Scientist: The target is a DUF2249 domain-containing protein from Alkalimarinus, possibly just one domain of it, with this sequence: MKVIDLDVSELEPPEPYALAVQHLVSLPDESILNMIHRQEPFPLYQTADEMGFFHQTTFASEGVVHIYFWHKDDRAAADYLSKQELLG

The starting binder is a nanobody: QVQLVESGGGLVQAGGSLRLSCAASGFTGKIFLMAWYRQAPGKEREWVAAIYVVNDEIKYADSVKGRFTISRDNAKNTVYLQMNSLKPEDTAVYYCYVVSYPDYWGQGTQVTVSA

Folding the sequences together gives this model.
């Protein structure tokens, strides 16, 4: 299982969205995108859903948000996240 | 062939208004986001405004909030920037930016605001 980190926490709009879309378009099977951000990217949730990705948001610490994305039909990714207790 | 064509730039006095247009054509994939950037002489390119196509959510840079309005025409894949209460510091080349995969930039249109 490959977890790909994308840290956009120091970037301003619309760069976090643009980079996330770019990564999602090319995200392989058995891979998870871990987007590290300062806030929840609500437009991206809808975009990712329409592109065929599930997401799970975790609040790691003050001002740090992790958004995990994986293909909706990727059982290996879903199983991995479940074992890490990231799917709530 | 993908094209982004900006128009509406020009010379205007401080306090005046301009409306920029960017017509997007030749896209075969989905357009995710349409935005405006600008670059003043000797400065780095900076973001001005964006509209997220999925839900029409809009965001502005702090420097233009309340003065600029971004909008789009869904039928024509055209994005607009209404610029009101213009200041000399708004002088720049304004670029259309589209996230469609790959991303595309327009050639720019000059906006000059005289004191």
């Amino acid at each position: 299982m490959k977890v790909i980190d994308l840290d956009v926490s120091e970037l301003e709009p619309p760069e976090p969205y643009a980079l996330a879309v770019q990564h999602l378009v090319s995200l392989p099977d058995e891979s998870i995108l871990n987007m590290i951000h300062r806030q929840e990217p609500f437009p991206l949730y809808q975009t990712a859903d329409e592109m065929g990705f599930f997401h799970q948001t975790t609040f790691a610490s003050e001002g740090v948000v992790h958004i995990y994305f994986w293909h909706k039909d990727d059982r290996a990714a879903a199983d991995y996240l479940s074992k890490q207790e990231l799917l709530g | 062939q993908v094209q982004l064509v900006e128009s509406g730039g020009g010379l205007v006095q401080a306090g005046g208004s301009l409306r920029l247009s960017c017509a997007a054509s030749g896209f075969t994939g989905k357009i995710f986001l349409m935005a405006w950037y600008r670059q003043a002489p000797g400065k780095e390119r900076e973001w001005v405004a964006a509209i997220y196509v999925v839900n029409d959510e809009i965001k502005y840079a702090d420097s233009v909030k309340g003065r600029f309005t971004i909008s789009r025409d869904n039928a024509k894949n055209t994005v607009y920037l209404q610029m009101n209460s213009l200041k000399p510091e708004d002088t720049a080349v304004y670029y259309c930016y589209v996230v469609s995969y790959p991303d595309y930039w327009g050639q720019g249109t000059q906006v000059t605001v005289s004191a």

Where do they meet?

Colleague: All the structures and binding outcomes here are computed predictions, not measurements. Numbering runs sequentially along each chain.

The site is largely helical. In the binder's CDR1 loop, Phe32 lies against target Tyr17, Val21, Thr47 and Met51, Leu33 meets target Pro14 and Tyr17, and Lys30 forms a salt bridge with target Glu50. CDR2 covers the area around target Pro43, while CDR3 reaches target Ala18 and Val25. Framework and CDR2 residues enclose the target's loop prolines, Pro13 and Pro14.

Scientist: With the starting design as the running best, is binding impaired by mutating the binder's Leu33 to Phe, Tyr52 to Asp and Tyr101 to Phe?

Colleague: Yes, it's predicted to be severely impaired. The pose shifts, and Phe33 leaves target Pro14 to lie on Tyr17, Ala18 and Val21, while binder Phe32 loses most of its original contacts. Asp52 hydrogen-bonds to target Tyr17 but gives up Pro43, and Phe101 stays on target Val25. The hydrophobic centre seems disrupted, though no single mutation can be blamed.

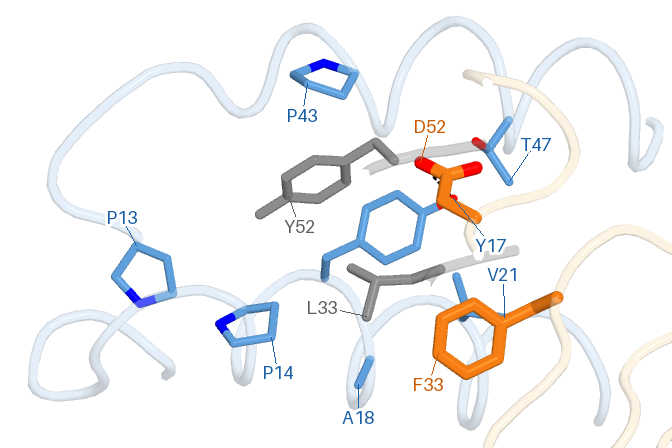
Tyr52 to Asp and Leu33 to Phe near target Pro14, Tyr17 and Pro43, with old side chains gray, new ones orange and target residues blue. Dashes in these pictures mark polar contacts in a single prediction; the text follows the consensus of the predictions, so the two can differ.

Scientist: Following Phe32 to Tyr, how does the binder compare with the running best?

Colleague: It's predicted to bind comparably. The ring still touches target Tyr17, Val21, Thr47 and Met51, and the hydroxyl apparently adds nothing, so Phe32 stays.

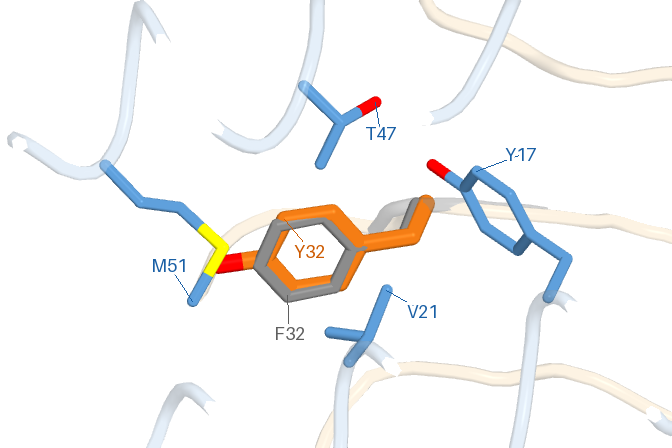
Phe32 to Tyr among target Tyr17, Val21, Thr47 and Met51.

Scientist: What's the verdict on Val54 to Ser, in CDR2?

Colleague: Unfavourable, with weaker predicted binding. Valine rests against target Pro43 and Gln46. Ser54 makes hydrogen bonds to target Gln46, Thr47 and the Pro43 backbone. Polar groups must shed water to form such bonds, which may be why they don't make up for valine's nonpolar fit.

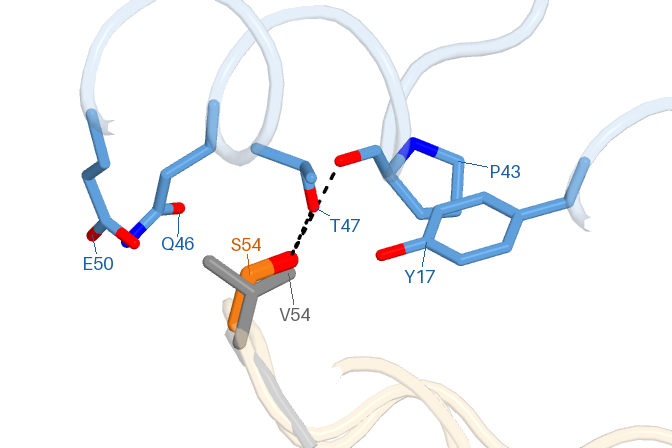
Val54 to Ser beside target Pro43, Gln46 and Thr47.

Scientist: Does a candidate with Ala50 to Val, Lys59 to Phe and Asp103 to Trp retain, exceed or fall short of the running best's binding?

Colleague: It falls far short in the prediction. In CDR2, Val50 keeps alanine's contact with target Pro14, but Phe59 loses lysine's hold on target Pro13. In CDR3, Asp103 only grazes target Ala18, whereas Trp103 spreads over Ala18, Leu19 and Gln22. That added contact doesn't rescue the combination, and the source of the loss is unclear.

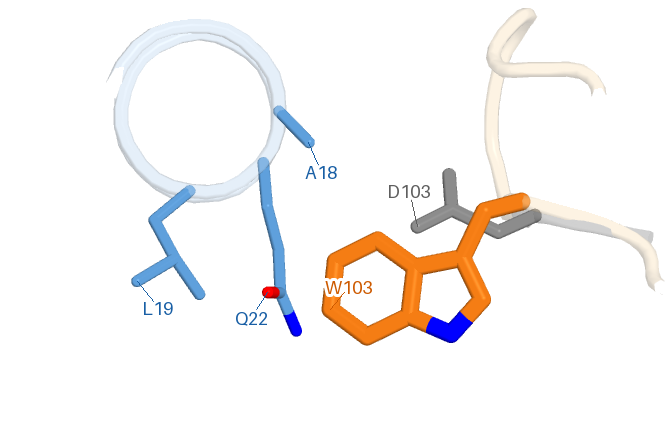
Asp103 to Trp beside target Ala18, Leu19 and Gln22.

Scientist: Does the Phe32 to Ser candidate outperform the running best?

Colleague: No, it's predicted to underperform. Serine offers a hydrogen bond to target Tyr17 in place of a ring spanning Tyr17, Val21, Thr47 and Met51. Since tyrosine is tolerated here, this patch probably needs an aromatic ring's bulk.

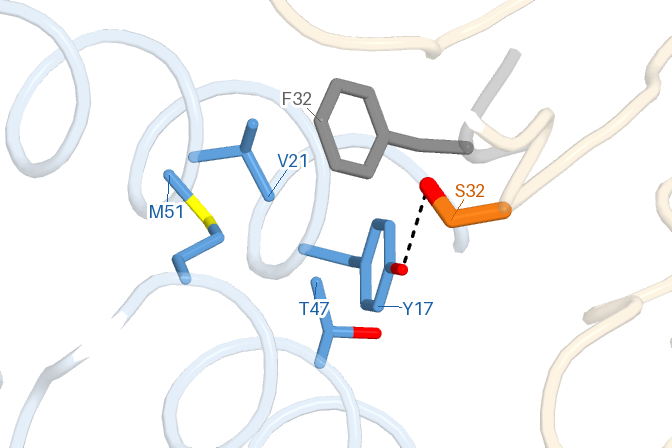
Phe32 to Ser among target Tyr17, Val21, Thr47 and Met51.

Scientist: Is binding impaired by Tyr52 to Gln?

Colleague: Yes, predicted binding is heavily impaired. The CDR2 tyrosine bridges target Tyr17 and Pro43, and with glutamine the binder has no reliable placement, so there are no new contacts to read. A flexible amide is plausibly a poor substitute for a flat ring between those two ring-shaped residues.

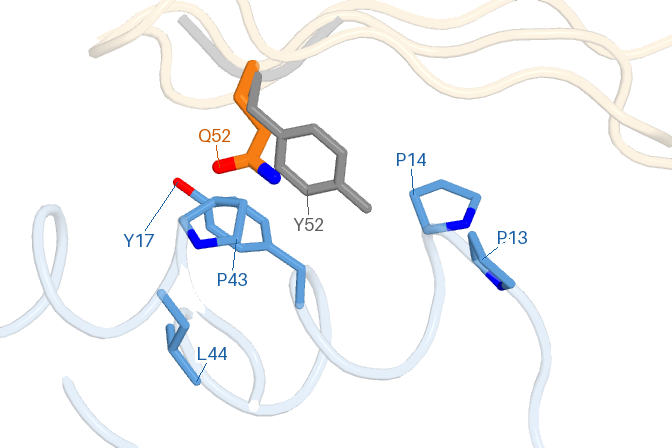
Tyr52 to Gln, laid onto the earlier design's pose, near target Pro14, Tyr17 and Pro43.

Scientist: Following Val54 to Gln, how does the binder compare?

Colleague: It's expected to bind much worse than the running best. Gln54 hydrogen-bonds to target Thr47 and Glu50 but abandons Pro43 and Gln46, and binder Glu57 also comes off target Pro43. The polar contacts appear to be a poor trade.

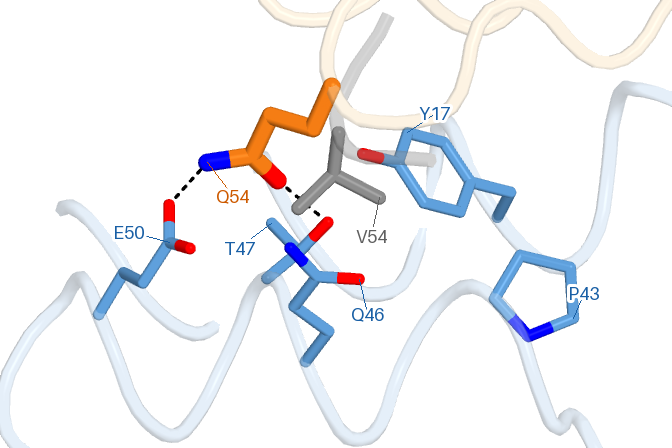
Val54 to Gln near target Pro43, Gln46, Thr47 and Glu50.

Scientist: What's the verdict on Lys30 to Arg, Val54 to Thr and Tyr101 to Trp together?

Colleague: Unfavourable, with far weaker modelled binding. Arg30 keeps the salt bridge to target Glu50, and Trp101 remains on target Val25. Thr54 hydrogen-bonds to target Gln46 and Thr47 but loses Pro43. That resembles the other polar replacements of Val54, although threonine's share isn't isolated.

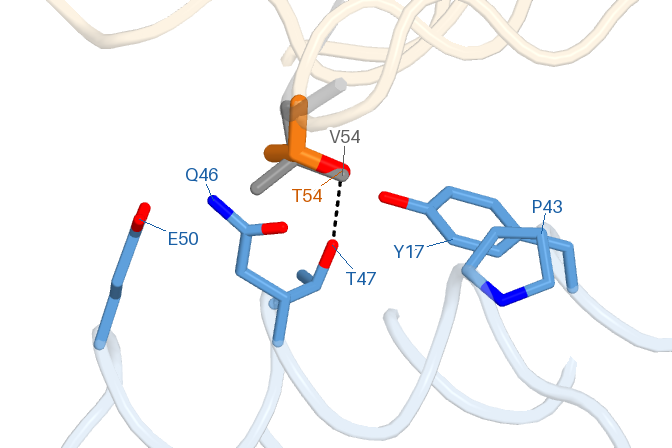
Val54 to Thr beside target Pro43, Gln46 and Thr47.

Scientist: Does Val54 to Leu retain, exceed or fall short of the running best's binding?

Colleague: It's predicted to fall short. Leucine sits on target Gln46 and Thr47 and off Pro43. Binder Glu57 loses target Pro43 too, and binder Phe32 loses target Val21. Being nonpolar seems insufficient, so valine's compact shape probably matters as well.

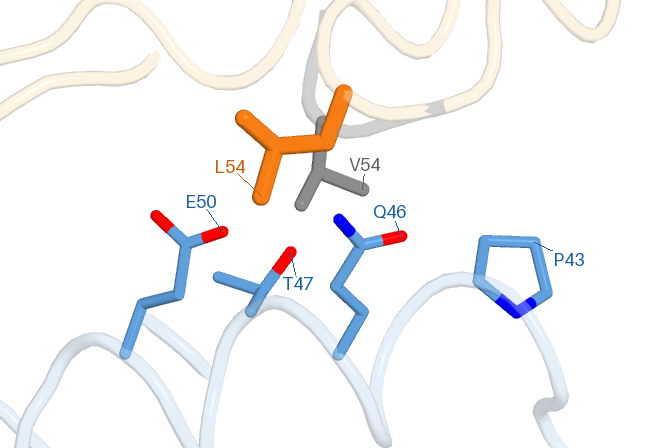
Val54 to Leu beside target Pro43, Gln46 and Thr47.

Scientist: Does Asn55 to Pro, next along CDR2, outperform the running best?

Colleague: No, it underperforms in the prediction. Proline settles against target Pro43 and Gln46, which asparagine only brushes. However, binder Val54 and Glu57 lose target Pro43, and binder Phe32 loses target Tyr17. Proline's constrained backbone may reshape the loop at their expense.

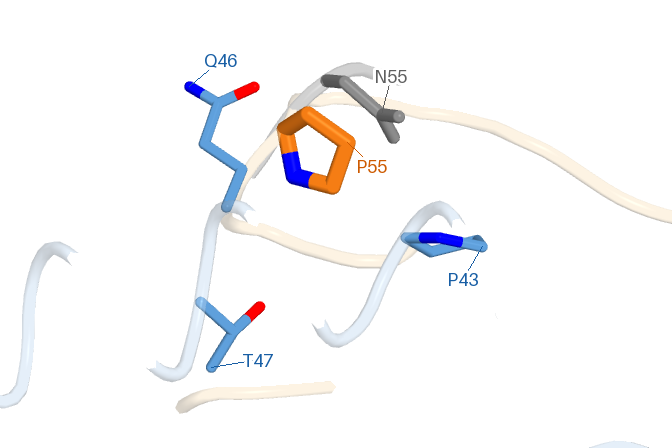
Asn55 to Pro near target Pro43, Gln46 and Thr47.

Scientist: Is binding impaired by combining Phe32 to Tyr, Asn55 to Pro and Tyr101 to Arg?

Colleague: Yes, computed binding is impaired. Tyr32 keeps the ring's contacts except target Tyr17, and Arg101 still touches target Val25. Pro55 again meets target Pro43 and Gln46 as binder Val54 and Glu57 leave Pro43. This echoes proline alone, which suggests the other mutations don't offset its cost.

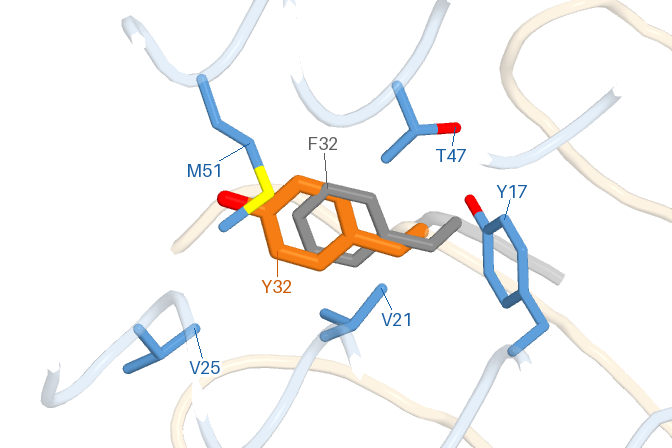
Phe32 to Tyr near target Tyr17, Val21, Thr47 and Met51.

Scientist: Following Leu33 to Glu, Tyr101 to Thr and Asp103 to Ser, how does the binder compare?

Colleague: It's predicted to bind far worse, and no dependable pose emerges. Leu33 normally covers target Pro14 and Tyr17, where burying a charge could be costly. Shrinking Tyr101 beside target Val25, or changing Asp103, may also contribute.

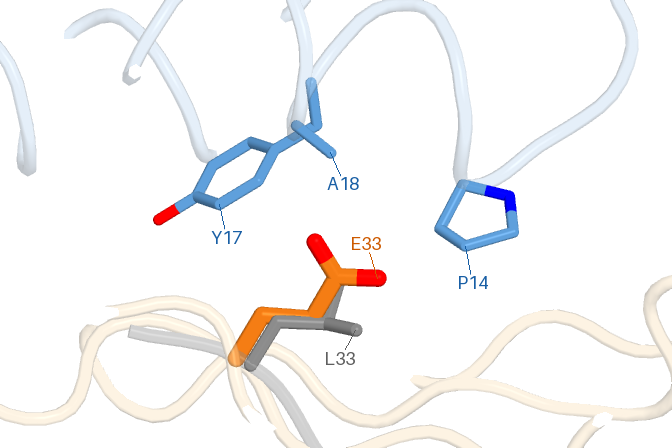
Leu33 to Glu near target Pro14, Tyr17 and Ala18.

Scientist: What's the verdict on Leu33 to Lys alone?

Colleague: Strongly unfavourable for predicted binding. The pose is again uncertain, and this time a single mutation is responsible. The likely reading is that the rings of target Pro14 and Tyr17 suit leucine's hydrocarbon and offer nothing to compensate a buried charge.

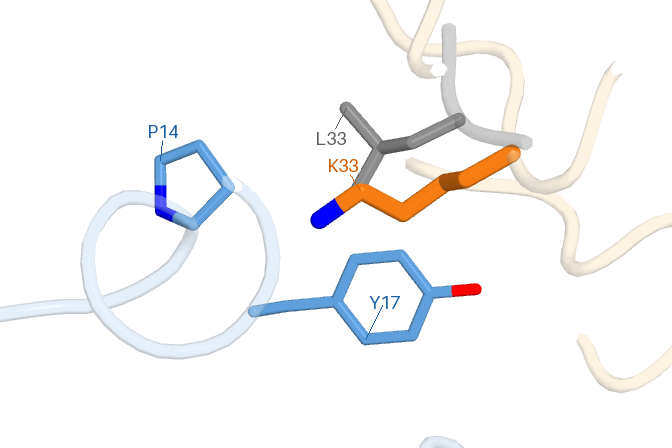
Leu33 to Lys beside target Pro14 and Tyr17.

Scientist: Does Val54 to Asn retain, exceed or fall short of the running best's binding?

Colleague: It falls far short, as modelled. Like glutamine, asparagine exchanges contact with target Pro43 and Gln46 for hydrogen bonds to Thr47 and Glu50. Both amides fare worse than serine or leucine, perhaps because they are neither very small nor nonpolar.

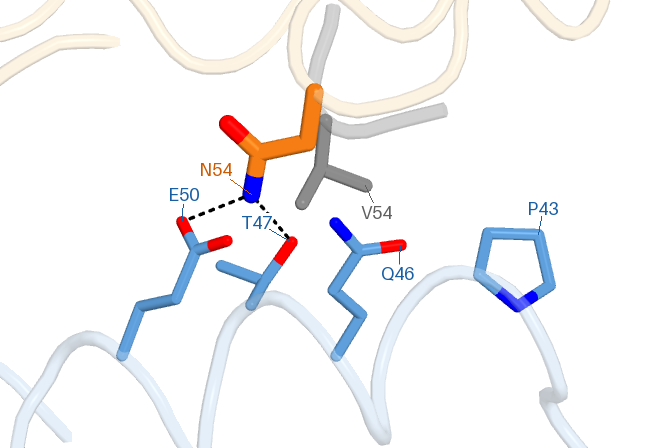
Val54 to Asn near target Pro43, Gln46, Thr47 and Glu50.

Scientist: Does Pro102 to Gly, in CDR3, outperform the running best?

Colleague: Yes, it's predicted to outperform it. Neither residue makes a lasting contact with the target, but binder Val99 gains target Val21 and binder Tyr101 gains target Met51, while binder Glu57 loses target Pro43. Glycine's flexibility may let CDR3 settle more closely, though the Val21 contact also appears in poorer candidates and can't be the whole explanation. Gly102 is carried forward in the new running best.

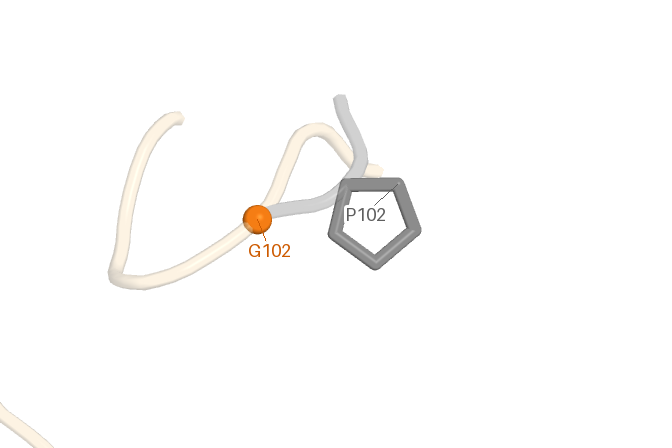
Pro102 to Gly, with no target residue close enough to be drawn.

Scientist: Is that design's binding impaired by Asn55 to Tyr?

Colleague: No, it's predicted to be preserved. Asn55 now touches target Pro43, and tyrosine extends that to Phe42. Meanwhile binder Val54 trades target Pro43 for Glu50, and binder Lys59 loses target Pro13. The gains and losses may cancel, and the mutation isn't kept.

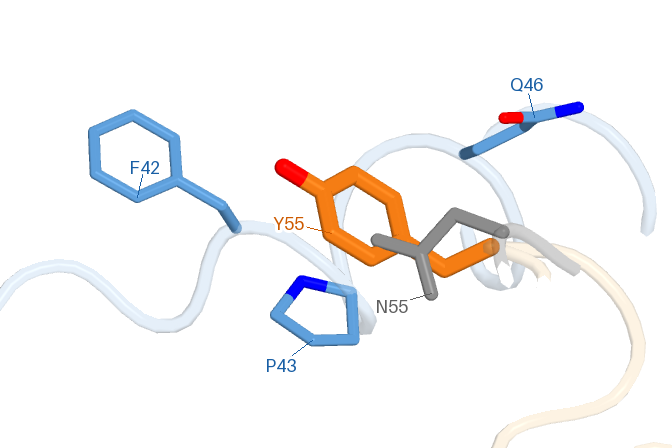
Asn55 to Tyr near target Phe42, Pro43 and Gln46.

Scientist: Following Val99 to Ala, how does the binder compare with the running best?

Colleague: It's expected to bind worse. This CDR3 valine lies against target Ala18 and Val21, and alanine holds neither steadily. A lone methyl group is probably too short to reach that nonpolar helix face, so Val99 stays.

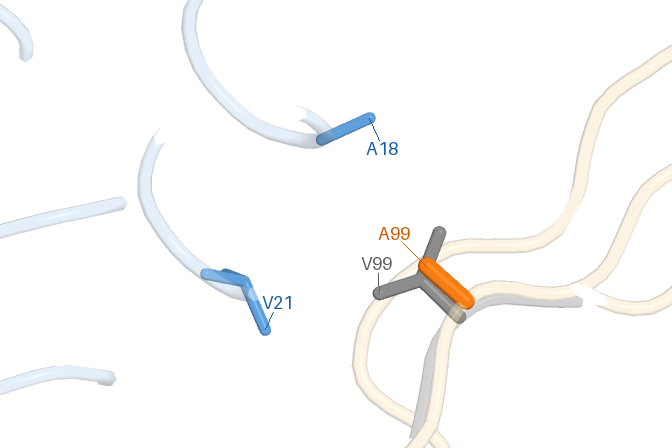
Val99 to Ala beside target Ala18 and Val21.

Scientist: What's the verdict on Ala50 to Trp, Asn55 to Leu and Tyr97 to Asp?

Colleague: Favourable: predicted binding improves. Trp50 covers target Pro13 as well as Pro14, and aromatic faces generally pair well with proline rings. Leu55 keeps the contact with target Pro43. In CDR3, Tyr97 only skims target Ala18 and Gln22, and Asp97 has no stable target partner.

Elsewhere, binder Arg45 gains a salt bridge to target Glu15, and binder Ser100 a backbone hydrogen bond to target Gln22. Binder Trp47 and Lys59 release target Pro13, and binder Val54 trades target Pro43 for Thr47, so its Pro43 contact isn't indispensable. The credit can't be divided, and all three mutations join the running best.

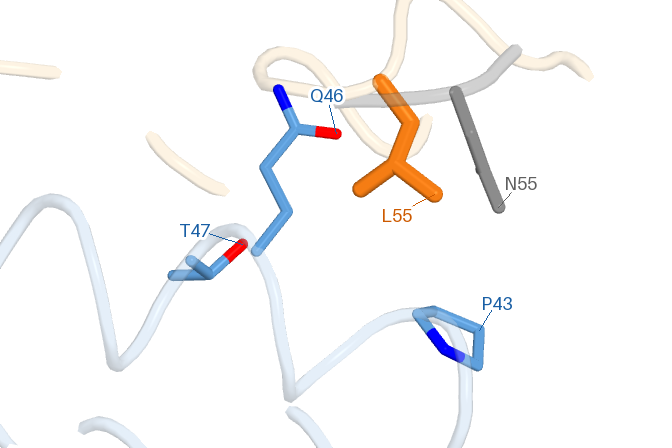
Asn55 to Leu near target Pro43, Gln46 and Thr47.

Scientist: Does a candidate with Leu33 to Ile, Leu55 to Tyr and Gly102 to Thr outperform that design?

Colleague: No, it's predicted to underperform by a wide margin, with no trustworthy pose to explain why. Isoleucine branches closer to the backbone and may fit target Pro14 and Tyr17 poorly, while threonine may restrict CDR3. Tyr55 is tolerated beside target Pro43 in the earlier setting, but needn't be here. None is kept.

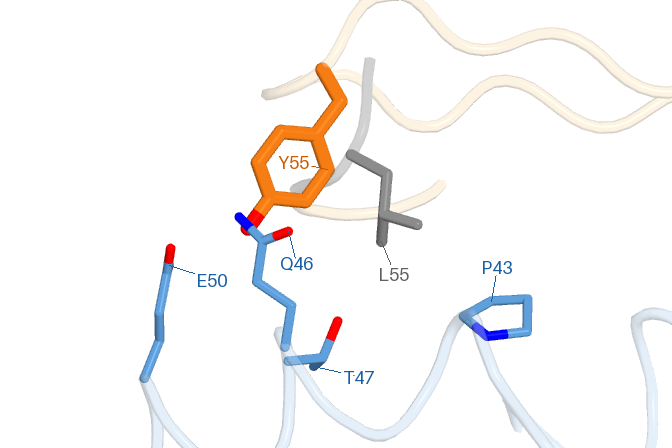
Leu55 to Tyr, laid onto the earlier design's pose, near target Pro43, Gln46 and Thr47.

Scientist: Which design is best overall?

Colleague: The one carrying Ala50 to Trp, Asn55 to Leu, Tyr97 to Asp and Pro102 to Gly. It has a confidently modelled interface and is predicted to bind far better than the start. Its sequence is: QVQLVESGGGLVQAGGSLRLSCAASGFTGKIFLMAWYRQAPGKEREWVAWIYVVLDEIKYADSVKGRFTISRDNAKNTVYLQMNSLKPEDTAVYYCDVVSYGDYWGQGTQVTVSA

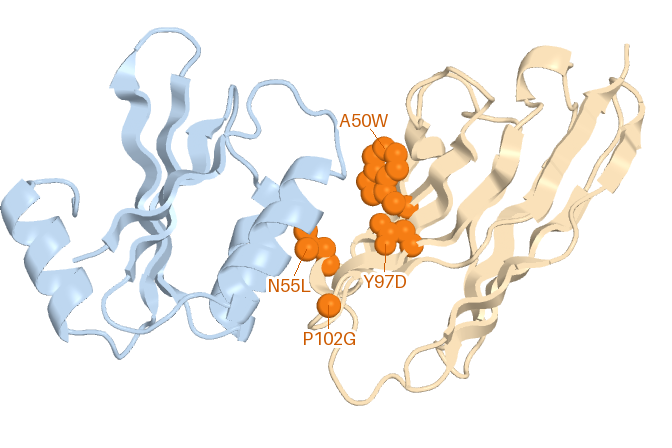
The whole final complex, with the target pale blue, the binder pale orange and the side chains that differ from the start as orange spheres.

Scientist: So what does this target want from a binder?

Colleague: The predictions favour a closely fitted nonpolar centre. That means Phe or Tyr at binder position 32 against target Val21, Thr47 and Met51, leucine at 33 on target Pro14 and Tyr17, and tyrosine at 52 between target Tyr17 and Pro43. Valine suits binder position 54 beside target Gln46, and position 99 on target Ala18 and Val21. Glycine is preferred to proline at 102, and binder Trp50, Leu55 and Asp97 are favoured as a set. Salt bridges from binder Lys30 and Arg45 to target Glu50 and Glu15 accompany this centre, though their individual worth is untested.

The predictions argue against a charge at binder position 33, losing the ring at 32 or 52, polar or larger residues at 54, proline at 55 and a shorter side chain at 99. On this surface, they favour keeping a snug nonpolar contact over exchanging it for hydrogen bonds.